# Fitting a minibinder to a SipL SPOCS domain

How can a small helical protein grip a surface built mostly from strands, where greasy side chains lie among charged ones? It has to cover the nonpolar patches while finding partners for the polar groups it buries. That is the problem posed by this SipL SPOCS domain-containing protein from Halobacteroidaceae. All structures and binding effects here come from calculation, not experiment.

Target sequence: MACMVSDFIEVVGVCEVDAVDLSDQTFKQIAIEETVTIPDQKPDIEQILKVVVSGEITRTKVIKTPVRKDSAENIIPSAGGQELTGRKLIIEGKLREKIVYVADVEGGSQPVHSAEFEDIPFSTFIVLPEDTPLEARFNVKICVEDVFVKMLSPREIFKNLIVLFVAKEK

Starting binder, 84 residues: GREREEELIRQIRELIRQADFSEVFRDYLEWFLRLIERHMRNPQGIVDNVRRVANKFGSGDDEKGEEILRLLYELLEEVLRRLQ

Modelled complex:
Amino acid sequence: MACMVSDFIEVVGVCEVDAVDLSDQTFKQIAIEETVTIPDQKPDIEQILKVVVSGEITRTKVIKTPVRKDSAENIIPSAGGQELTGRKLIIEGKLREKIVYVADVEGGSQPVHSAEFEDIPFSTFIVLPEDTPLEARFNVKICVEDVFVKMLSPREIFKNLIVLFVAKEK
Amino acid sequence: GREREEELIRQIRELIRQADFSEVFRDYLEWFLRLIERHMRNPQGIVDNVRRVANKFGSGDDEKGEEILRLLYELLEEVLRRLQ
Repeated sequence: MACMVSDFIEVVGVCEVDAVDLSDQTFKQIAIEETVTIPDQKPDIEQILKVVVSGEITRTKVIKTPVRKDSAENIIPSAGGQELTGRKLIIEGKLREKIVYVADVEGGSQPVHSAEFEDIPFSTFIVLPEDTPLEARFNVKICVEDVFVKMLSPREIFKNLIVLFVAKEK
Repeated sequence: GREREEELIRQIRELIRQADFSEVFRDYLEWFLRLIERHMRNPQGIVDNVRRVANKFGSGDDEKGEEILRLLYELLEEVLRRLQ
């Protein structure tokens, strides 16, 4: 019986939102892909131990966008099938990430180092009801639901984050 | 239903096994399938991201990669319908 323990990376900052918490809520899930490179002054990675993630909303705004309707006043969906109502909540923010790793240094002492990436920008939108006022204000909560982490090289890390936004009108 | 979801997952895993994917892309796909319900609230956006990952890491098997994307979209839609 084989135990596959040695390659586990601890992920901190993942949250859970169950379906009951999302009932009656406006939400959107996206995937954020990124590759980060360890700063030049930091040593090469031998093994990633921990990834700490968090997100911050920096701006929200309701905007008006064009709407196409057929003769029966039905919204004509976009090429992707989404019904675009003419109202979007724009959501902008940034991710903060910390990588804790065993460094590959001469002499083989295997010291622990960390690297921080504080200004990884993101933007997205949530489609709102057609009659949403342009001055409407929303509180937006961000939740990183899951993270994929893979070392690409001694200096590069690929991450894919599944991120949920939950918007509540004030 | 559940039976269709299970069939789609089996088909995707078989394609992953057969394909000559990079280790990164293979690990990514397996991670994604591990807890599908966390990943399917936005099927189109998720499929778009999987395509970006495939393009970035290069597989030796574009045909199987495209078929996985098609099956993945159908799977995510099926799970979403069940949970709504």

Each variant mutates the working design, the best binder so far, and is judged against it.

## 1. E23D and W31F

Problem: What do E23D and W31F do to the starting binder?

Solution: The variant ties in silico and is not kept. The shorter D23 loses the salt bridge to target K150. F31 gives up tryptophan's hydrogen bonds but still lies against target D146, V147, F148 and I162, which may suffice here.

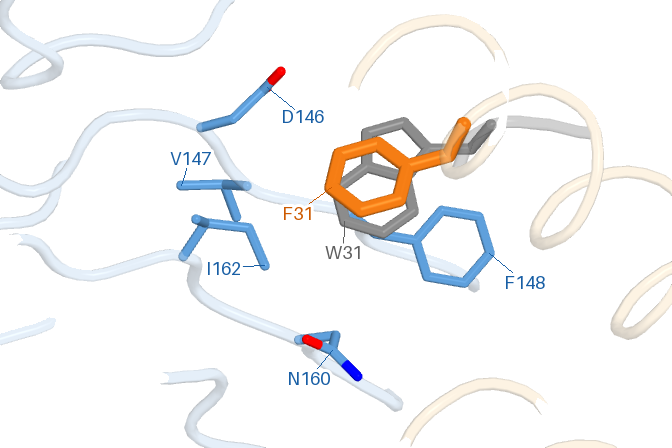
W31F beside target D146, V147, F148 and I162, with the old side chain gray, the new one orange and the target blue. Here and below, any dashes link polar atoms that lie close in one sampled model; some don't hold up in repeat predictions, and the text doesn't count them.

## 2. R52H and F57L

Problem: How does R52H fare with F57L?

Solution: It underperforms badly in silico. H52 trades a salt bridge to target E33 for a hydrogen bond, and L57 leaves target L152 and F158. The pose shifts, and binder N49 loses its contacts too.

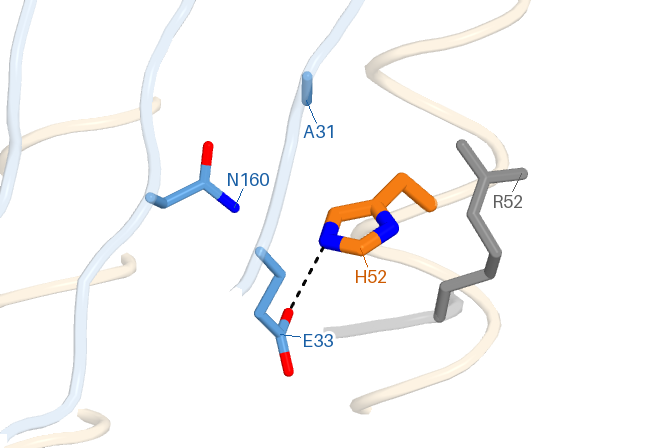
R52H near target A31, E33 and N160, with the old binder laid onto the new pose.

## 3. F32I and R52K

Problem: What follows from F32I plus R52K?

Solution: This variant outperforms in silico and becomes the working design. Position 32 has no steady target contact, and K52 only grazes target E33, where arginine formed a salt bridge. Binder W31 gains contact with target N160, and binder H39 with target Q29 and D146. The fit may improve indirectly, though neither mutation can be credited alone.

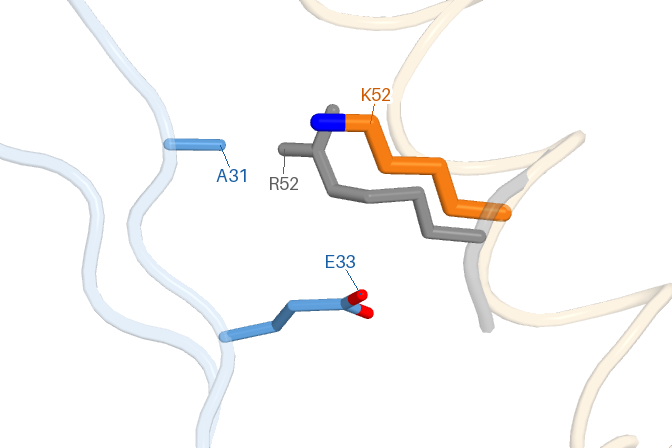
R52K beside target A31 and E33.

## 4. W31F and F57A

Problem: What if W31F accompanies F57A?

Solution: The pair underperforms in silico. F31 loses the hydrogen bond to target D146, while alanine scarcely reaches the target's L152/F158 patch. Since W31F was tolerated earlier, the lost ring at 57 is a plausible cause.

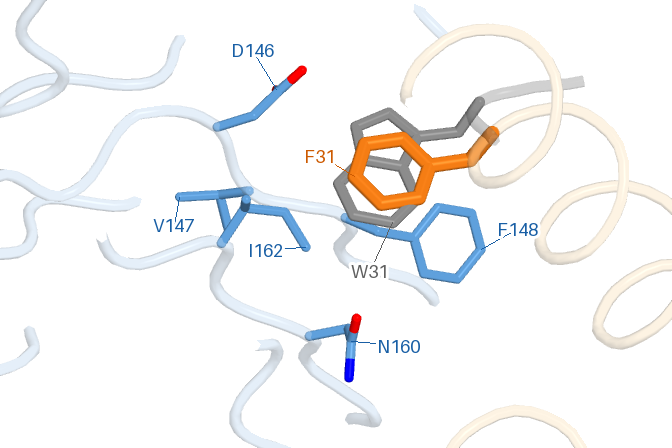
W31F against target D146, V147, F148, N160 and I162.

## 5. R41S and V53I

Problem: How do R41S and V53I compare?

Solution: In silico, they underperform by a wide margin. The binder's loop residue R41 lies along target L22, F27, Q29 and L164, hydrogen-bonds to the V17 backbone and pairs with E145. Serine retains only F27. I53 still meets target F158, so suspicion falls on the lost arginine.

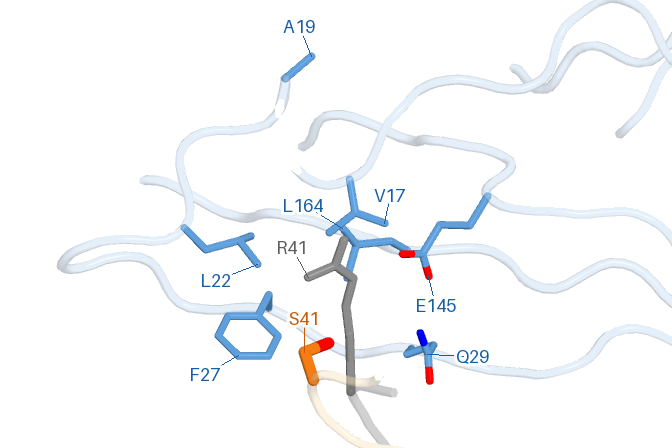
R41S among target V17, L22, F27, Q29, E145 and L164.

## 6. V24N and F57L

Problem: What comes of V24N with F57L?

Solution: The variant heavily underperforms in silico, and its placement is too uncertain to read contacts from. V24 and F57 both covered target L152, so a polar asparagine and a smaller leucine may together weaken that nonpolar contact.

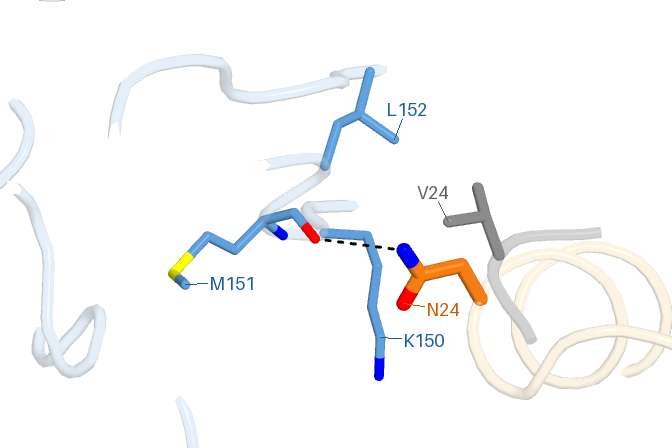
V24N near target K150, M151 and L152.

## 7. R38Q and F57L

Problem: And if F57L is paired with R38Q?

Solution: The result is level in silico, and the working design stays. Q38 drops the salt bridge to target E16, which seems dispensable. Here L57 does reach target L152 and F158, so leucine can serve in some settings.

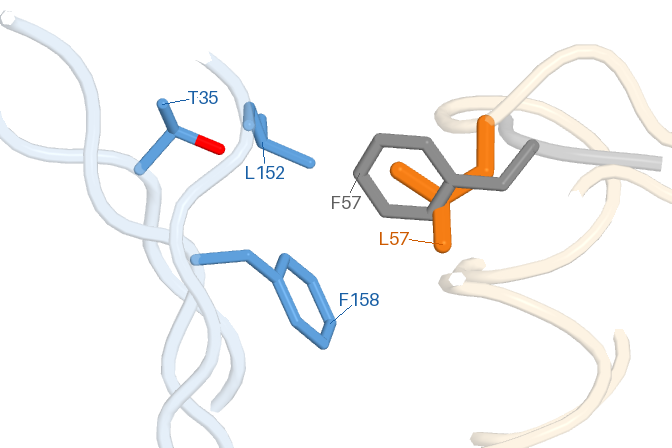
F57L beside target T35, L152 and F158.

## 8. L35Y and R41K

Problem: What is the effect of L35Y and R41K?

Solution: They underperform sharply in silico. Y35 adds hydrogen bonds to target Q29 and E145, but K41 keeps only the L22 contact and a backbone bond to Q29. Charge alone apparently cannot replace arginine's broad, hydrogen-bonding tip, although the bulky tyrosine may share the blame.

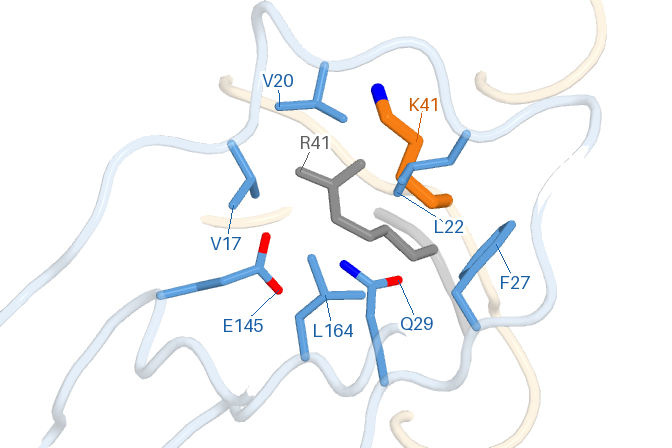
R41K among target V17, L22, F27, Q29, E145 and L164.

## 9. L35V and F57Y

Problem: Where do L35V and F57Y leave the design?

Solution: About even in silico, so neither is kept. V35 still touches target I162. Y57 preserves the ring against target L152 and F158 and adds a hydrogen bond to target T35, without net benefit.

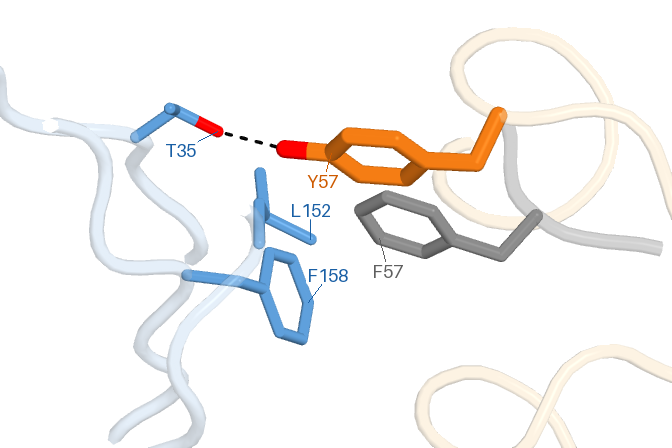
F57Y beside target T35, L152 and F158.

## 10. Y28S and L35F

Problem: How does Y28S combine with L35F?

Solution: The combination underperforms in silico. S28 hydrogen-bonds to target N160 but offers target F148 no ring. F35 spreads onto target E145 and D146, while binder R41 loses its E145 salt bridge. As with tyrosine, a ring at 35 may crowd the loop.

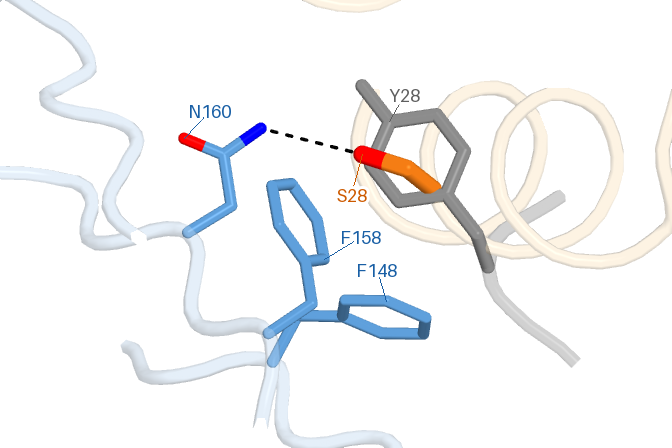
Y28S near target F148, F158 and N160.

## 11. E23N and W31Y

Problem: What happens with E23N and W31Y?

Solution: This variant underperforms in silico. N23 lets go of target K150. Y31 hydrogen-bonds to target D146 but misses N160 and I162. That salt bridge was expendable in the first variant, so reduced coverage at 31 may matter more.

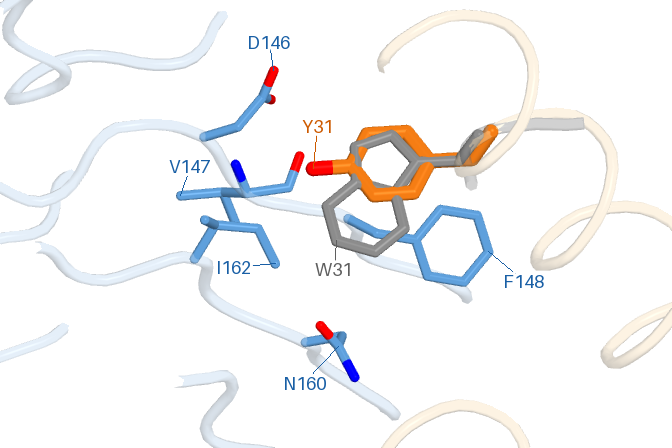
W31Y against target D146, V147, F148, N160 and I162.

## 12. W31F and F57L

Problem: What about W31F together with F57L?

Solution: Together they underperform in silico. F31 loses its bond to target D146 and its contact with N160, and L57 just brushes target L152 and F158. Each was tolerated in another variant, but shrinking both may cost too much.

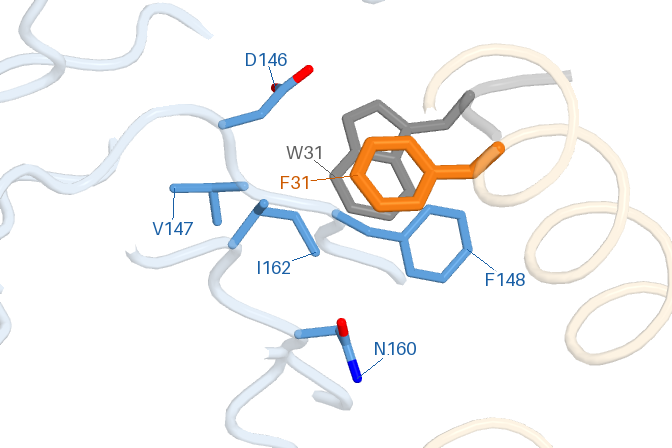
W31F beside target D146, V147, F148, N160 and I162.

## 13. D27I and H39K

Problem: How does the binder respond to D27I and H39K?

Solution: It underperforms in silico. I27 still touches target F148 but cannot form aspartate's salt bridge with K150. K39 stays by target Q29 and E145 yet loses D146. Either loss could be responsible.

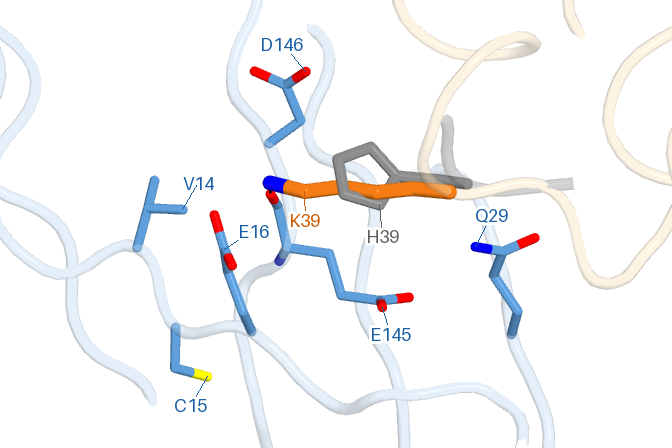
H39K near target E16, Q29, E145 and D146.

## 14. G65L and E77M

Problem: What do G65L and E77M bring?

Solution: The variant outperforms in silico and is the new working design. Neither position, both in the fourth helix, steadily contacts the target, and binder E23 even loses target K150, so contacts do not explain the gain. Leucine favors helices more than glycine does and might steady the fold.

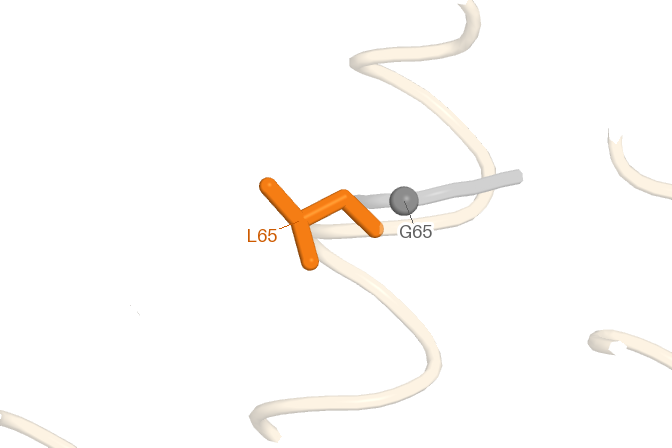
G65L, with no target residue close enough to draw.

## 15. E37Q and V79T

Problem: How do E37Q and V79T fare?

Solution: They draw level in silico and are set aside. Neither position engages the target. Binder R38 loses its salt bridge to target E16, again without evident cost.

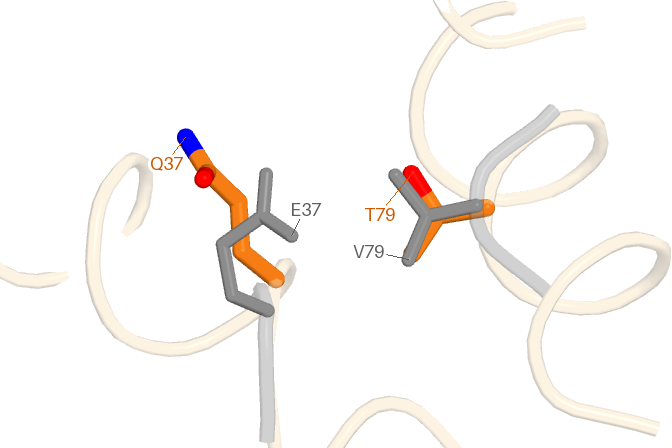
E37Q and V79T, with no target residue in drawing range.

## 16. L15I and E37Q

Problem: What if E37Q comes with L15I?

Solution: The in silico result is a tie, and neither is adopted. Both lie off the interface. Binder E23 regains its salt bridge to target K150, to no clear advantage.

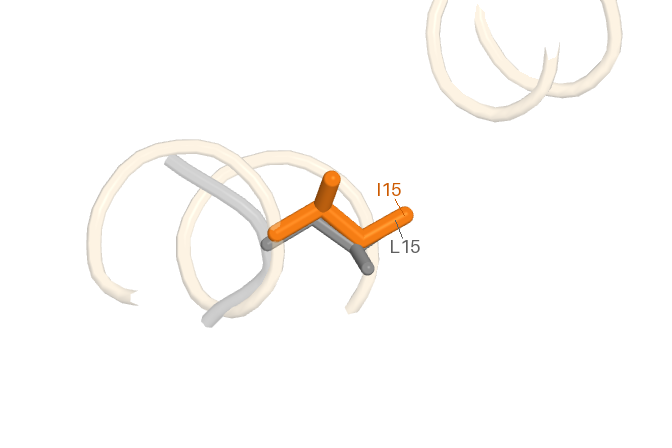
L15I, with no target residue near enough to show.

## 17. E37Q and E67R

Problem: What results from E37Q plus E67R?

Solution: Performance holds steady in silico, and the working design stands. The binder becomes less negative, but at positions without steady target contact.

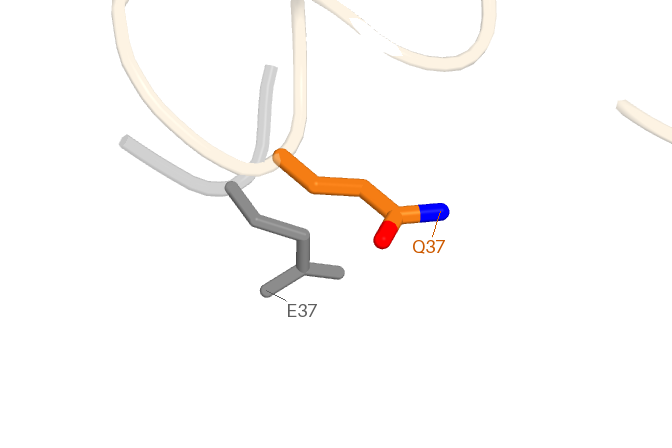
E37Q, with no nearby target residue to draw.

## 18. D27W and H39E

Problem: What do D27W and H39E change?

Solution: The variant underperforms severely in silico. W27 rests against target F148 and K150 without the salt bridge. E39 withdraws from target E145 and D146, plausibly through charge repulsion, and binder R41 loses its bonds to target V17 and E145.

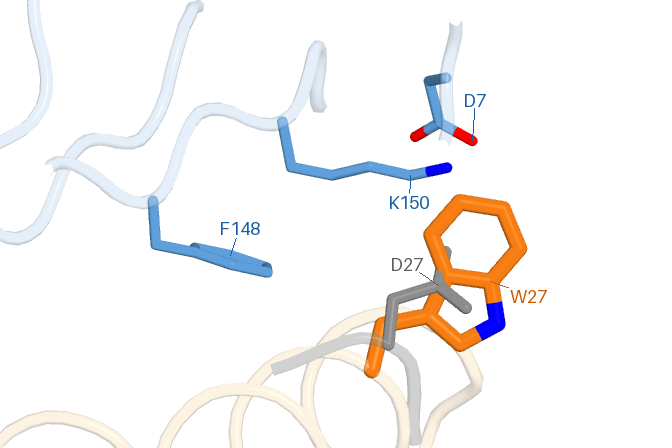
D27W beside target D7, F148 and K150.

## The resulting design

The best design is variant 14, carrying F32I, R52K, G65L and E77M. It far outperforms the starting binder in silico, and its predicted interface is confident.

Final sequence: GREREEELIRQIRELIRQADFSEVFRDYLEWILRLIERHMRNPQGIVDNVRKVANKFGSGDDEKLEEILRLLYELLMEVLRRLQ

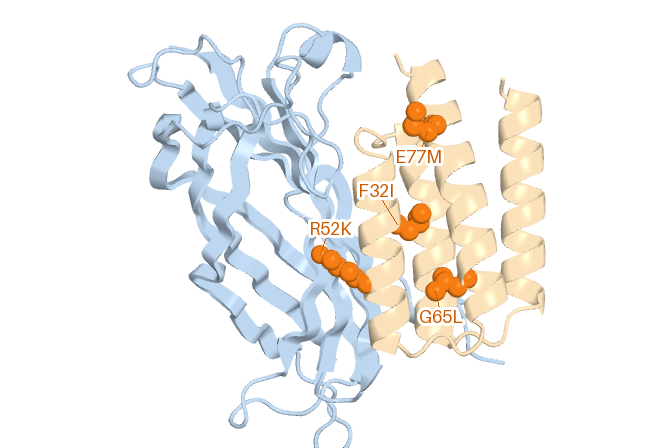
The final complex, with the target pale blue, the binder pale orange and the changed side chains as orange spheres.

## What does this target want?

Because mutations came in pairs, individual roles are inferred. The predictions favor arginine at binder position 41, spanning target L22, F27 and L164 while bonding to V17 and E145. They also favor histidine at 39 beside target E145 and D146, and aspartate at 27 opposite target K150.

Along the target's strands, they favor tryptophan at binder 31 and tyrosine at 28 against target F148, and an aliphatic residue at 35 against target I162. Valines at 24 and 53, with phenylalanine or tyrosine at 57, cover target L152 and F158. The salt bridges from binder 23, 38 and 52 look optional, and positions off the interface are worth exploring.

The predictions disfavor replacing binder R41, an acid at 39, a ring at 35, a polar residue at 24, and shrinking 31 and 57 together.